# Substitutions in a nanobody against shikimate kinase

The target is shikimate kinase from *Corynebacterium glutamicum*: MLLPIVVLVGLPGAGKSTIGRRLARALNTELVDSDELIERATGKACGAVFSELGEPAFRELEAIHVAEALKSSGVVSLGGGSVLTESTRELLKGQDVVWIDVPVEEGIRRTANERSRPVLQAADPAEHYRNLVKVRTPLYEEVATYRLRTNNRSPQQVVAAVLHHLEID

The starting nanobody, numbered sequentially rather than by an antibody scheme, is: QVQLQESGGGLVQAGGSLRLSCAASGTTFAGINLGWYRQAPGKQREWVAGILSGGATIYADFVKGRFTISRDNAKNTVFLQMNSLKPEDTAVYYCNRLSSNPNSADLPWGKGTQVTVSS

Co-folded model of the target and the binder:
């Protein structure tokens, strides 16, 4: 069975798609994004899917598409809430998982400008984001083999750090 | 061997209704997320509606409340109630496992059931 070269996890606003595309280009491989698989299956933006299904059913659908993504041999980017699902955490064991760890205030700023996401439906989006950090940080710590803090780093510097990590292993 | 058999299609006037059924043999639908898909001549197969193993439903935007997907796991069957049909709904309708690529589904495609909506 083929395994991903690297799996990217992290909160909304971490820049996983940008970093993942650059990594895939540098490694001459594909990027597989679990949120994009959901969108292709349903023809709808992930935010709309989440709103229609509600979170428990969305996590059920998400887990199936995460498992599909993890069968790829390229760079895999997982939706920010995917680690909430125990079966997903089990699949990540033995894989090279990079946690793109964006500073909380930067994550808040980046997601404040993205309008269709359910996190932006909260009465206080910043407080909601901080709750996501509190709940999900232990789960990212559980699955990650490498925690990459992105503070004061450009996307290019983040990509370089990931490439350096992969070469050591 | 897994077989999917769609039925219930036919010729209907615009505004009419049809109820589609899809029965499976060689596999069980319980525990599987299911979808209805359709394919008009010369077009790619497109997703219409999905129903998750737990019963939650989701619909393509063009459905606009006109269709209802349901399942009966005891009968190993998934259904699509189609109301307020339009000529644009004319297509062959198929069921399968809900998939990120409707042209490369996990189960063998059935023959489908033709729905023709006249103006």

All structures and binding outcomes described here are computed predictions, not measurements.

## Round 1: Ser53→Leu

With Ser53→Leu in CDR2, the binder is predicted to hold the target far more loosely than the starting design, which remains the baseline. The serine forms a hydrogen bond to Glu60 on a target helix, whereas the variant has no reliable bound structure. Placing a hydrocarbon side chain beside that carboxylate is plausibly unfavorable.

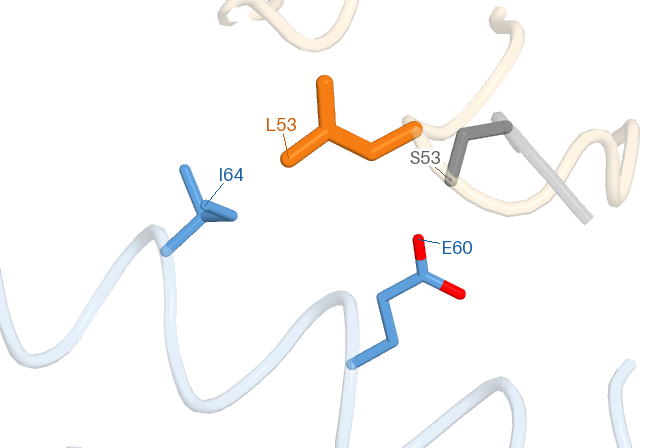
Ser53→Leu, with the old side chain in gray, the new one in orange, and target Glu60 and Ile64 in blue. Only one of the repeated predictions is pictured each time, with dashes for its possible hydrogen bonds; the text follows the consensus of the predictions, so the two can differ.

## Round 2: Asn33→Pro, Ile58→Gly and Ser100→Gly

The variant carrying Asn33→Pro, Ile58→Gly and Ser100→Gly is predicted to bind much less tightly than the baseline and is set aside. In the baseline, Asn33 of CDR1 only grazes target Glu60, Leu61 and Ile64. Ile58 of CDR2 rests against target Lys44, Val49, Glu52 and Leu53, while Ser100 of CDR3 touches target Leu37 and hydrogen-bonds to Glu68.

The variant cannot be placed on the target with confidence. The glycines remove two contacting side chains and may loosen their loops, but the three effects cannot be separated.

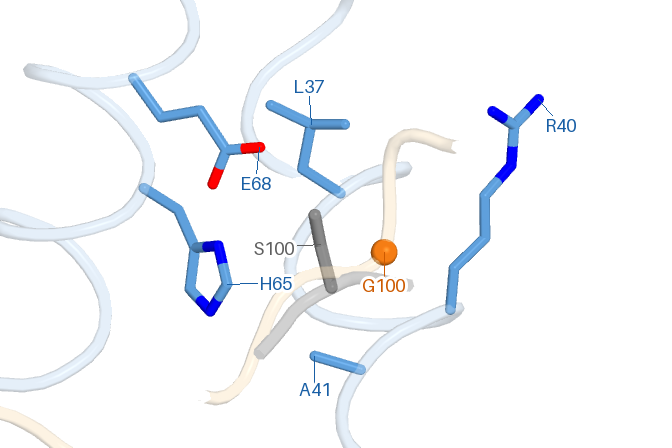
Ser100→Gly beside target Leu37, Arg40, Ala41, His65 and Glu68.

## Round 3: Asn103→Glu

For the Asn103→Glu variant, predicted binding improves, and it becomes the baseline. Neither side chain at this CDR3 position makes a lasting contact with the target. Elsewhere, binder Tyr59 gains a backbone hydrogen bond to target Glu52, but the contacts do not explain how the added negative charge helps.

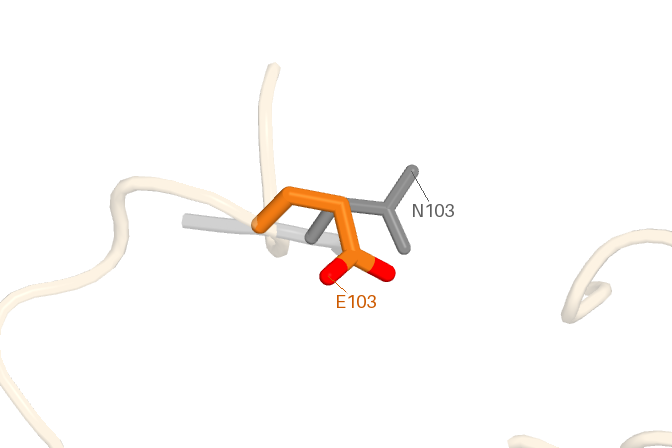
Asn103→Glu, with no target residue near enough to be drawn.

## Round 4: Ala56→Leu, Ile58→Thr and Leu98→Tyr

If Ala56→Leu, Ile58→Thr and Leu98→Tyr are applied together, computed binding falls sharply, so the baseline stands. Before the change, Ala56 of CDR2 brushes target Leu53 and Ala57, and Leu98 of CDR3 brushes target Ala41 and Leu61.

No dependable pose emerges for the variant. Threonine at 58 offers less nonpolar surface to target Val49 and Leu53, and the larger residues could crowd their sites, but no single substitution can be blamed.

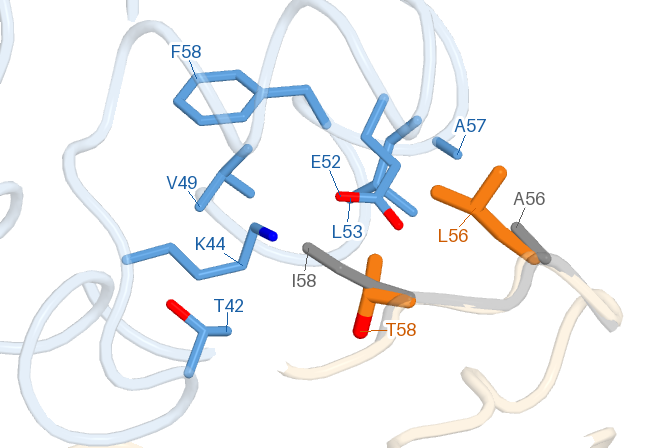
Ile58→Thr and Ala56→Leu laid onto the baseline pose, with target Lys44, Val49, Glu52, Leu53 and Ala57.

## Round 5: Leu52→Tyr, Tyr59→Asn and Ser100→Asn

The predicted consequence of Leu52→Tyr, Tyr59→Asn and Ser100→Asn is a large loss in complex formation, and none is kept. Leu52 of CDR2 sits on a nonpolar patch formed by target Leu53, Ala57 and Leu61. Binder Tyr59 makes backbone hydrogen bonds to target Lys44 and Glu52, and binder Ser100 still bonds to target Glu68.

The variant's placement is uncertain. Tyrosine may be too bulky for the patch, although the other two changes could also contribute.

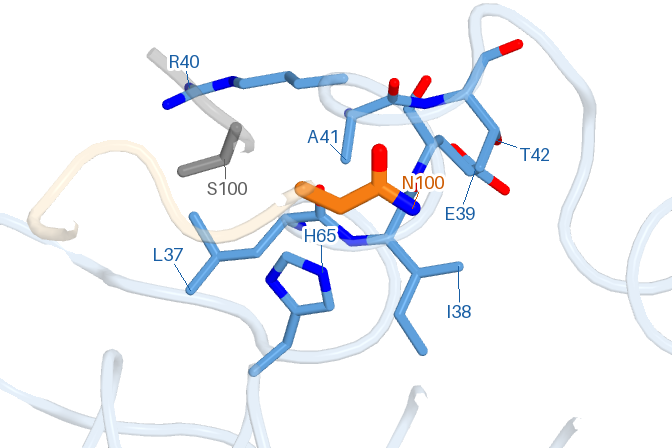
Ser100→Asn overlaid on the baseline pose, near target residues including Leu37, Arg40, Ala41 and His65.

## Round 6: Ser100→Glu

Under Ser100→Glu, the interface is expected to become far weaker, and the baseline is unchanged. A small hydroxyl group that bonds to target Glu68 gives way to a longer, negatively charged side chain. Repulsion between the carboxylates and crowding near target Leu37 are reasonable explanations, though there is no trustworthy pose to check them against.

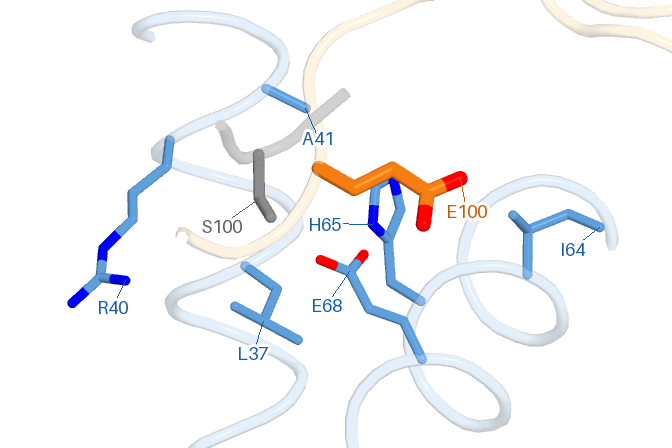
Ser100→Glu laid onto the baseline pose, with target Leu37, Arg40, Ala41, Ile64, His65 and Glu68.

## Round 7: Asn33→Pro, Leu98→Tyr and Ala105→Pro

With Asn33→Pro, Leu98→Tyr and Ala105→Pro, the binder is predicted to grip the target more tightly, and all three enter the baseline. Two marginal positions now engage. Pro33 lies against target Ile64, while Tyr98 spreads across target Leu61, Ile64 and His65 and hydrogen-bonds to the histidine. Pro105 in CDR3, like the alanine before it, has no persistent contact.

Nearby contacts also shift. Binder Ser53 adds a backbone hydrogen bond to target Glu60. Binder Ser100 trades its contact with target Leu37 and its bond to Glu68 for packing and a hydrogen bond with His65, and framework Trp47 loses touch with target Lys44.

Tyrosine seems suited to a site that offers both nonpolar surface and a polar partner, and the prolines may stiffen their loops, but the gain belongs to the combination. Pro33 and Tyr98 each appear in an earlier, poorer variant, so a group's result need not apply to every member.

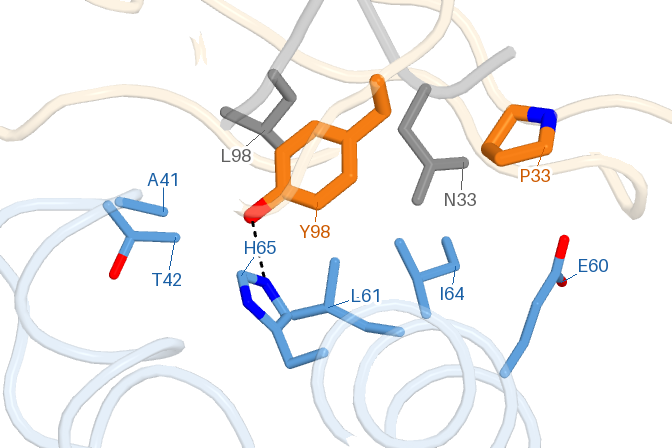
Leu98→Tyr and Asn33→Pro beside target Ala41, Thr42, Glu60, Leu61, Ile64 and His65.

## Round 8: Leu52→His

The Leu52→His variant is predicted to bind far less tightly than the baseline and is dropped. The leucine now contacts target Glu60 as well as Leu53, Ala57 and Leu61. With histidine, no convincing complex is found, suggesting that a flat, polar ring is a poor match for this largely aliphatic patch.

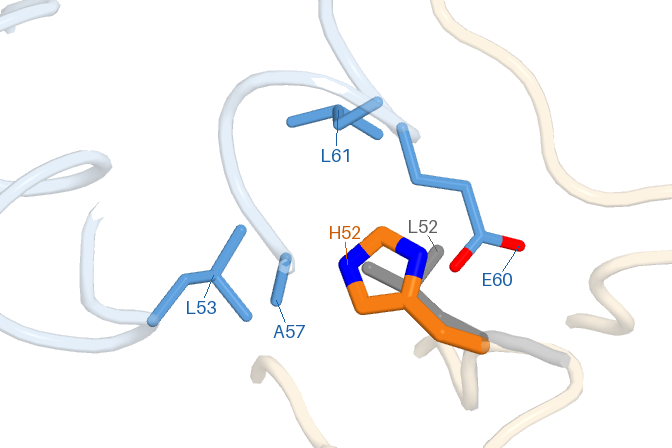
Leu52→His overlaid on the baseline pose, with target Leu53, Ala57, Glu60 and Leu61.

## Round 9: Ser53→Thr, Ala56→Tyr and Ile58→Lys

For the variant with Ser53→Thr, Ala56→Tyr and Ile58→Lys, modelled binding deteriorates greatly, and the baseline is retained. Threonine adds a methyl group where serine bonds to target Glu60. Tyrosine puts a large ring where alanine only skims target Leu53 and Ala57, and lysine brings charge to the contact with target Val49, Glu52 and Leu53. Any of these could disturb CDR2, and the pose is too uncertain to say which.

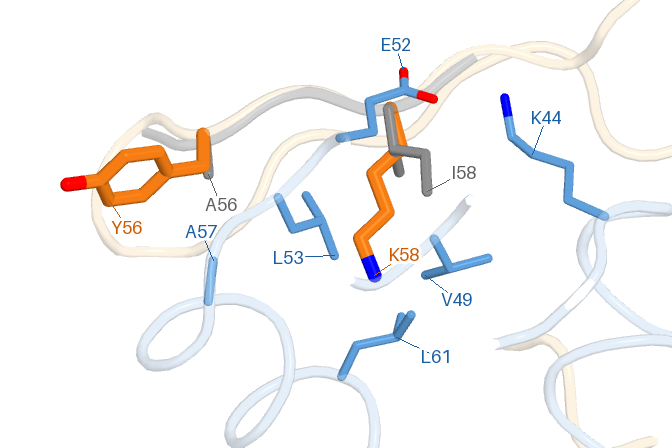
Ile58→Lys and Ala56→Tyr laid onto the baseline pose, with target Lys44, Val49, Glu52, Leu53, Ala57 and Leu61.

## Round 10: Tyr98→Ser

If Tyr98→Ser is applied, predicted binding drops steeply, so tyrosine stays. The variant lacks a well-defined binding mode. Serine keeps a hydroxyl group but is probably too short to reach target His65 or to cover Leu61 and Ile64. This single substitution shows how heavily the baseline depends on Tyr98.

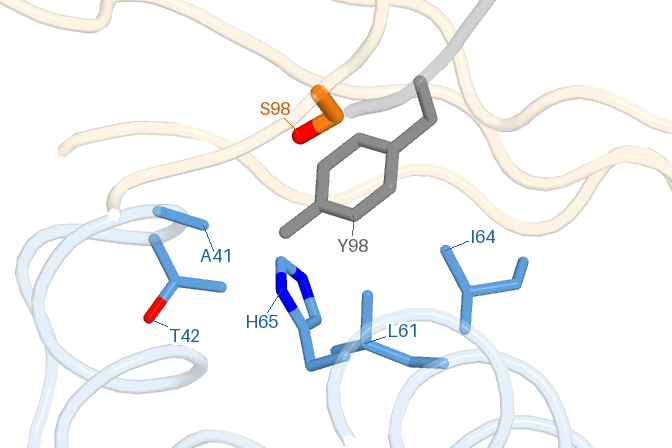
Tyr98→Ser beside target Ala41, Thr42, Leu61, Ile64 and His65.

## Round 11: Leu52→Tyr

The computed effect of Leu52→Tyr on complex formation is a large loss, and it is not carried forward. The leucine's close fit against target Leu53, Ala57, Glu60 and Leu61 gives way to an unresolved pose. Separated from its companions of round 5, tyrosine is damaging by itself in this baseline, perhaps because its long, rigid side chain holds the surfaces apart.

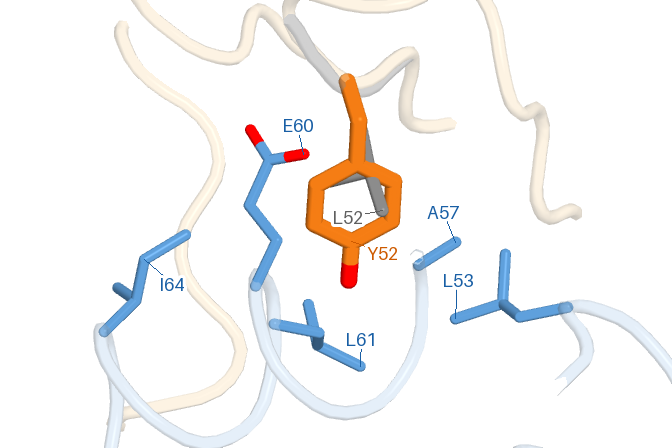
Leu52→Tyr overlaid on the baseline pose, with target Leu53, Ala57, Glu60, Leu61 and Ile64.

## Round 12: Leu52→Gln

Under Leu52→Gln, the modelled interface becomes much weaker, and leucine is again retained. Glutamine is flexible and near leucine in size, yet it too yields no reliable complex. Bulk alone is therefore unlikely to explain this position. Burying a polar amide against target Leu53, Ala57 and Leu61 probably costs hydrogen bonds to water that the patch cannot replace.

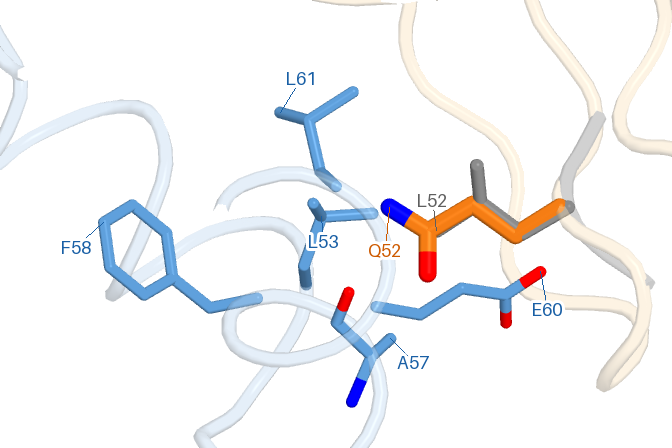
Leu52→Gln laid onto the baseline pose, with target Leu53, Ala57, Phe58, Glu60 and Leu61.

## Round 13: Ser53→Arg

With Ser53→Arg, the binder is predicted to bind about as well as the baseline, which keeps its serine. Of the two hydrogen bonds to target Glu60, only the backbone one survives, so the hydroxyl appears dispensable here. Arginine's positive charge may compensate near the glutamate in a way that leucine cannot, although round 1 uses a different baseline.

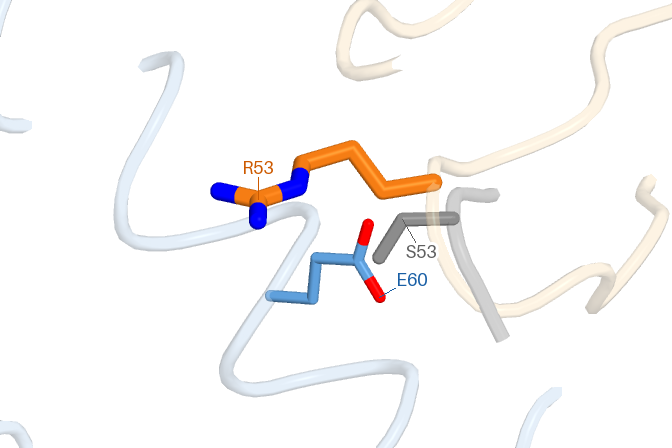
Ser53→Arg beside target Glu60.

## Round 14: Ser104→Asp

The Ser104→Asp variant is predicted to bind more tightly than the baseline and replaces it. Neither residue at this CDR3 position touches the target consistently, though binder Pro33 gains packing against target Glu60. As in round 3, an acidic residue helps without a direct contact to explain it. An effect on loop shape or long-range electrostatics is possible.

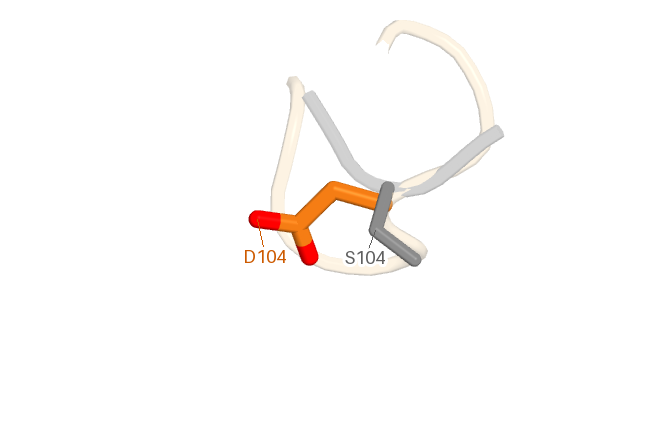
Ser104→Asp, with no target residue close enough to appear.

## Round 15: Leu52→Ile

For the Leu52→Ile variant, predicted binding is essentially unchanged, and the baseline keeps leucine. Isoleucine meets the same target residues: Leu53, Ala57, Glu60 and Leu61. Set beside histidine, tyrosine and glutamine, it suggests that the site needs a medium-sized aliphatic side chain but tolerates different branching.

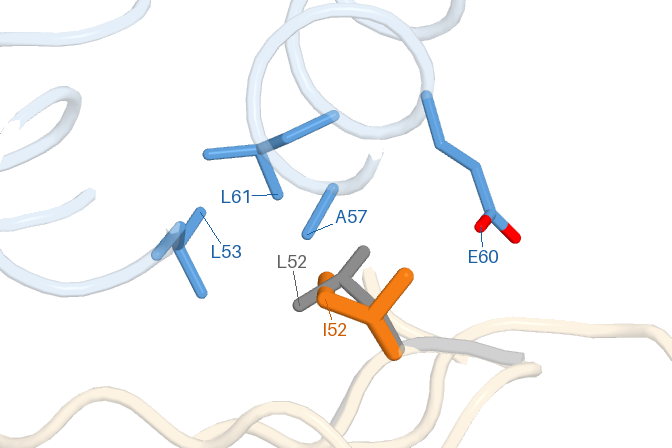
Leu52→Ile beside target Leu53, Ala57, Glu60 and Leu61.

## Round 16: Tyr98→Ile

If Tyr98→Ile is applied, binding is expected to fall greatly, and the baseline stands. Isoleucine still meets target Leu61 but loses the packing against Ile64 and His65, along with the hydrogen bond to His65. Binder Tyr59 also loses its backbone bond to target Glu52. Since serine also fares poorly, neither a nonpolar side chain nor a hydroxyl alone seems sufficient, whereas tyrosine combines both features with greater reach.

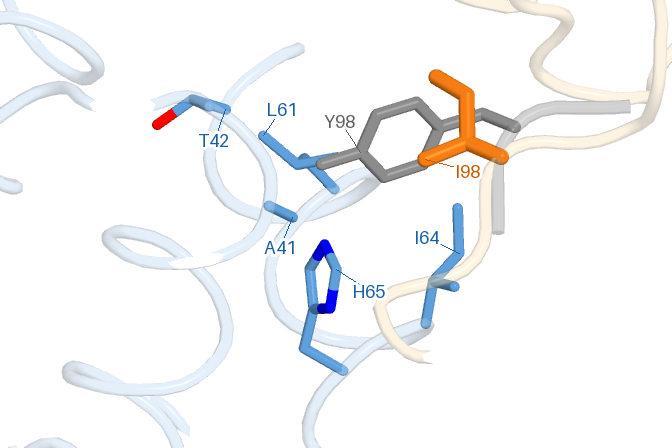
Tyr98→Ile beside target Ala41, Thr42, Leu61, Ile64 and His65.

## What the target wants from a binder

The best design is the baseline from round 14, which carries Asn33→Pro, Leu98→Tyr, Asn103→Glu, Ser104→Asp and Ala105→Pro. Its interface is modelled with confidence, and its predicted binding is far better than the starting design's.

Its sequence is: QVQLQESGGGLVQAGGSLRLSCAASGTTFAGIPLGWYRQAPGKQREWVAGILSGGATIYADFVKGRFTISRDNAKNTVFLQMNSLKPEDTAVYYCNRYSSNPEDPDLPWGKGTQVTVSS

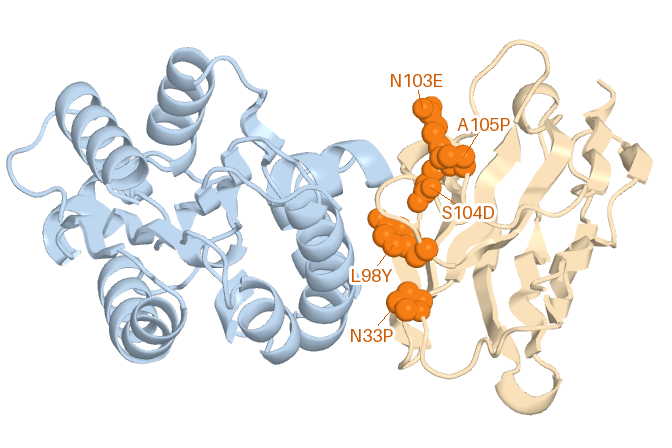
The final complex, with the target in pale blue, the binder in pale orange, and side chains that differ from the start as orange spheres.

On this mostly helical site, the predictions favor leucine or isoleucine at binder position 52, against target Leu53, Ala57 and Leu61, and tyrosine at 98, spanning target Leu61, Ile64 and His65. They favor serine or arginine at 53 beside target Glu60, and a small polar serine at 100 near target His65 and Glu68. Binder Ile58 covers target Val49 and Leu53 and seems worth keeping, although it is only ever changed alongside other residues.

Around this core, binder Pro33 meets target Glu60 and Ile64, and binder Tyr59 makes backbone hydrogen bonds to target Lys44 and Glu52. From the framework, Trp47 rests on target Thr42, and Asp61 forms a salt bridge with target Lys44. Acidic residues at binder positions 103 and 104 are favored despite making no steady contact.

The predictions argue against polar or aromatic residues at binder position 52, leucine at 53, glutamate at 100, and shorter replacements for Tyr98.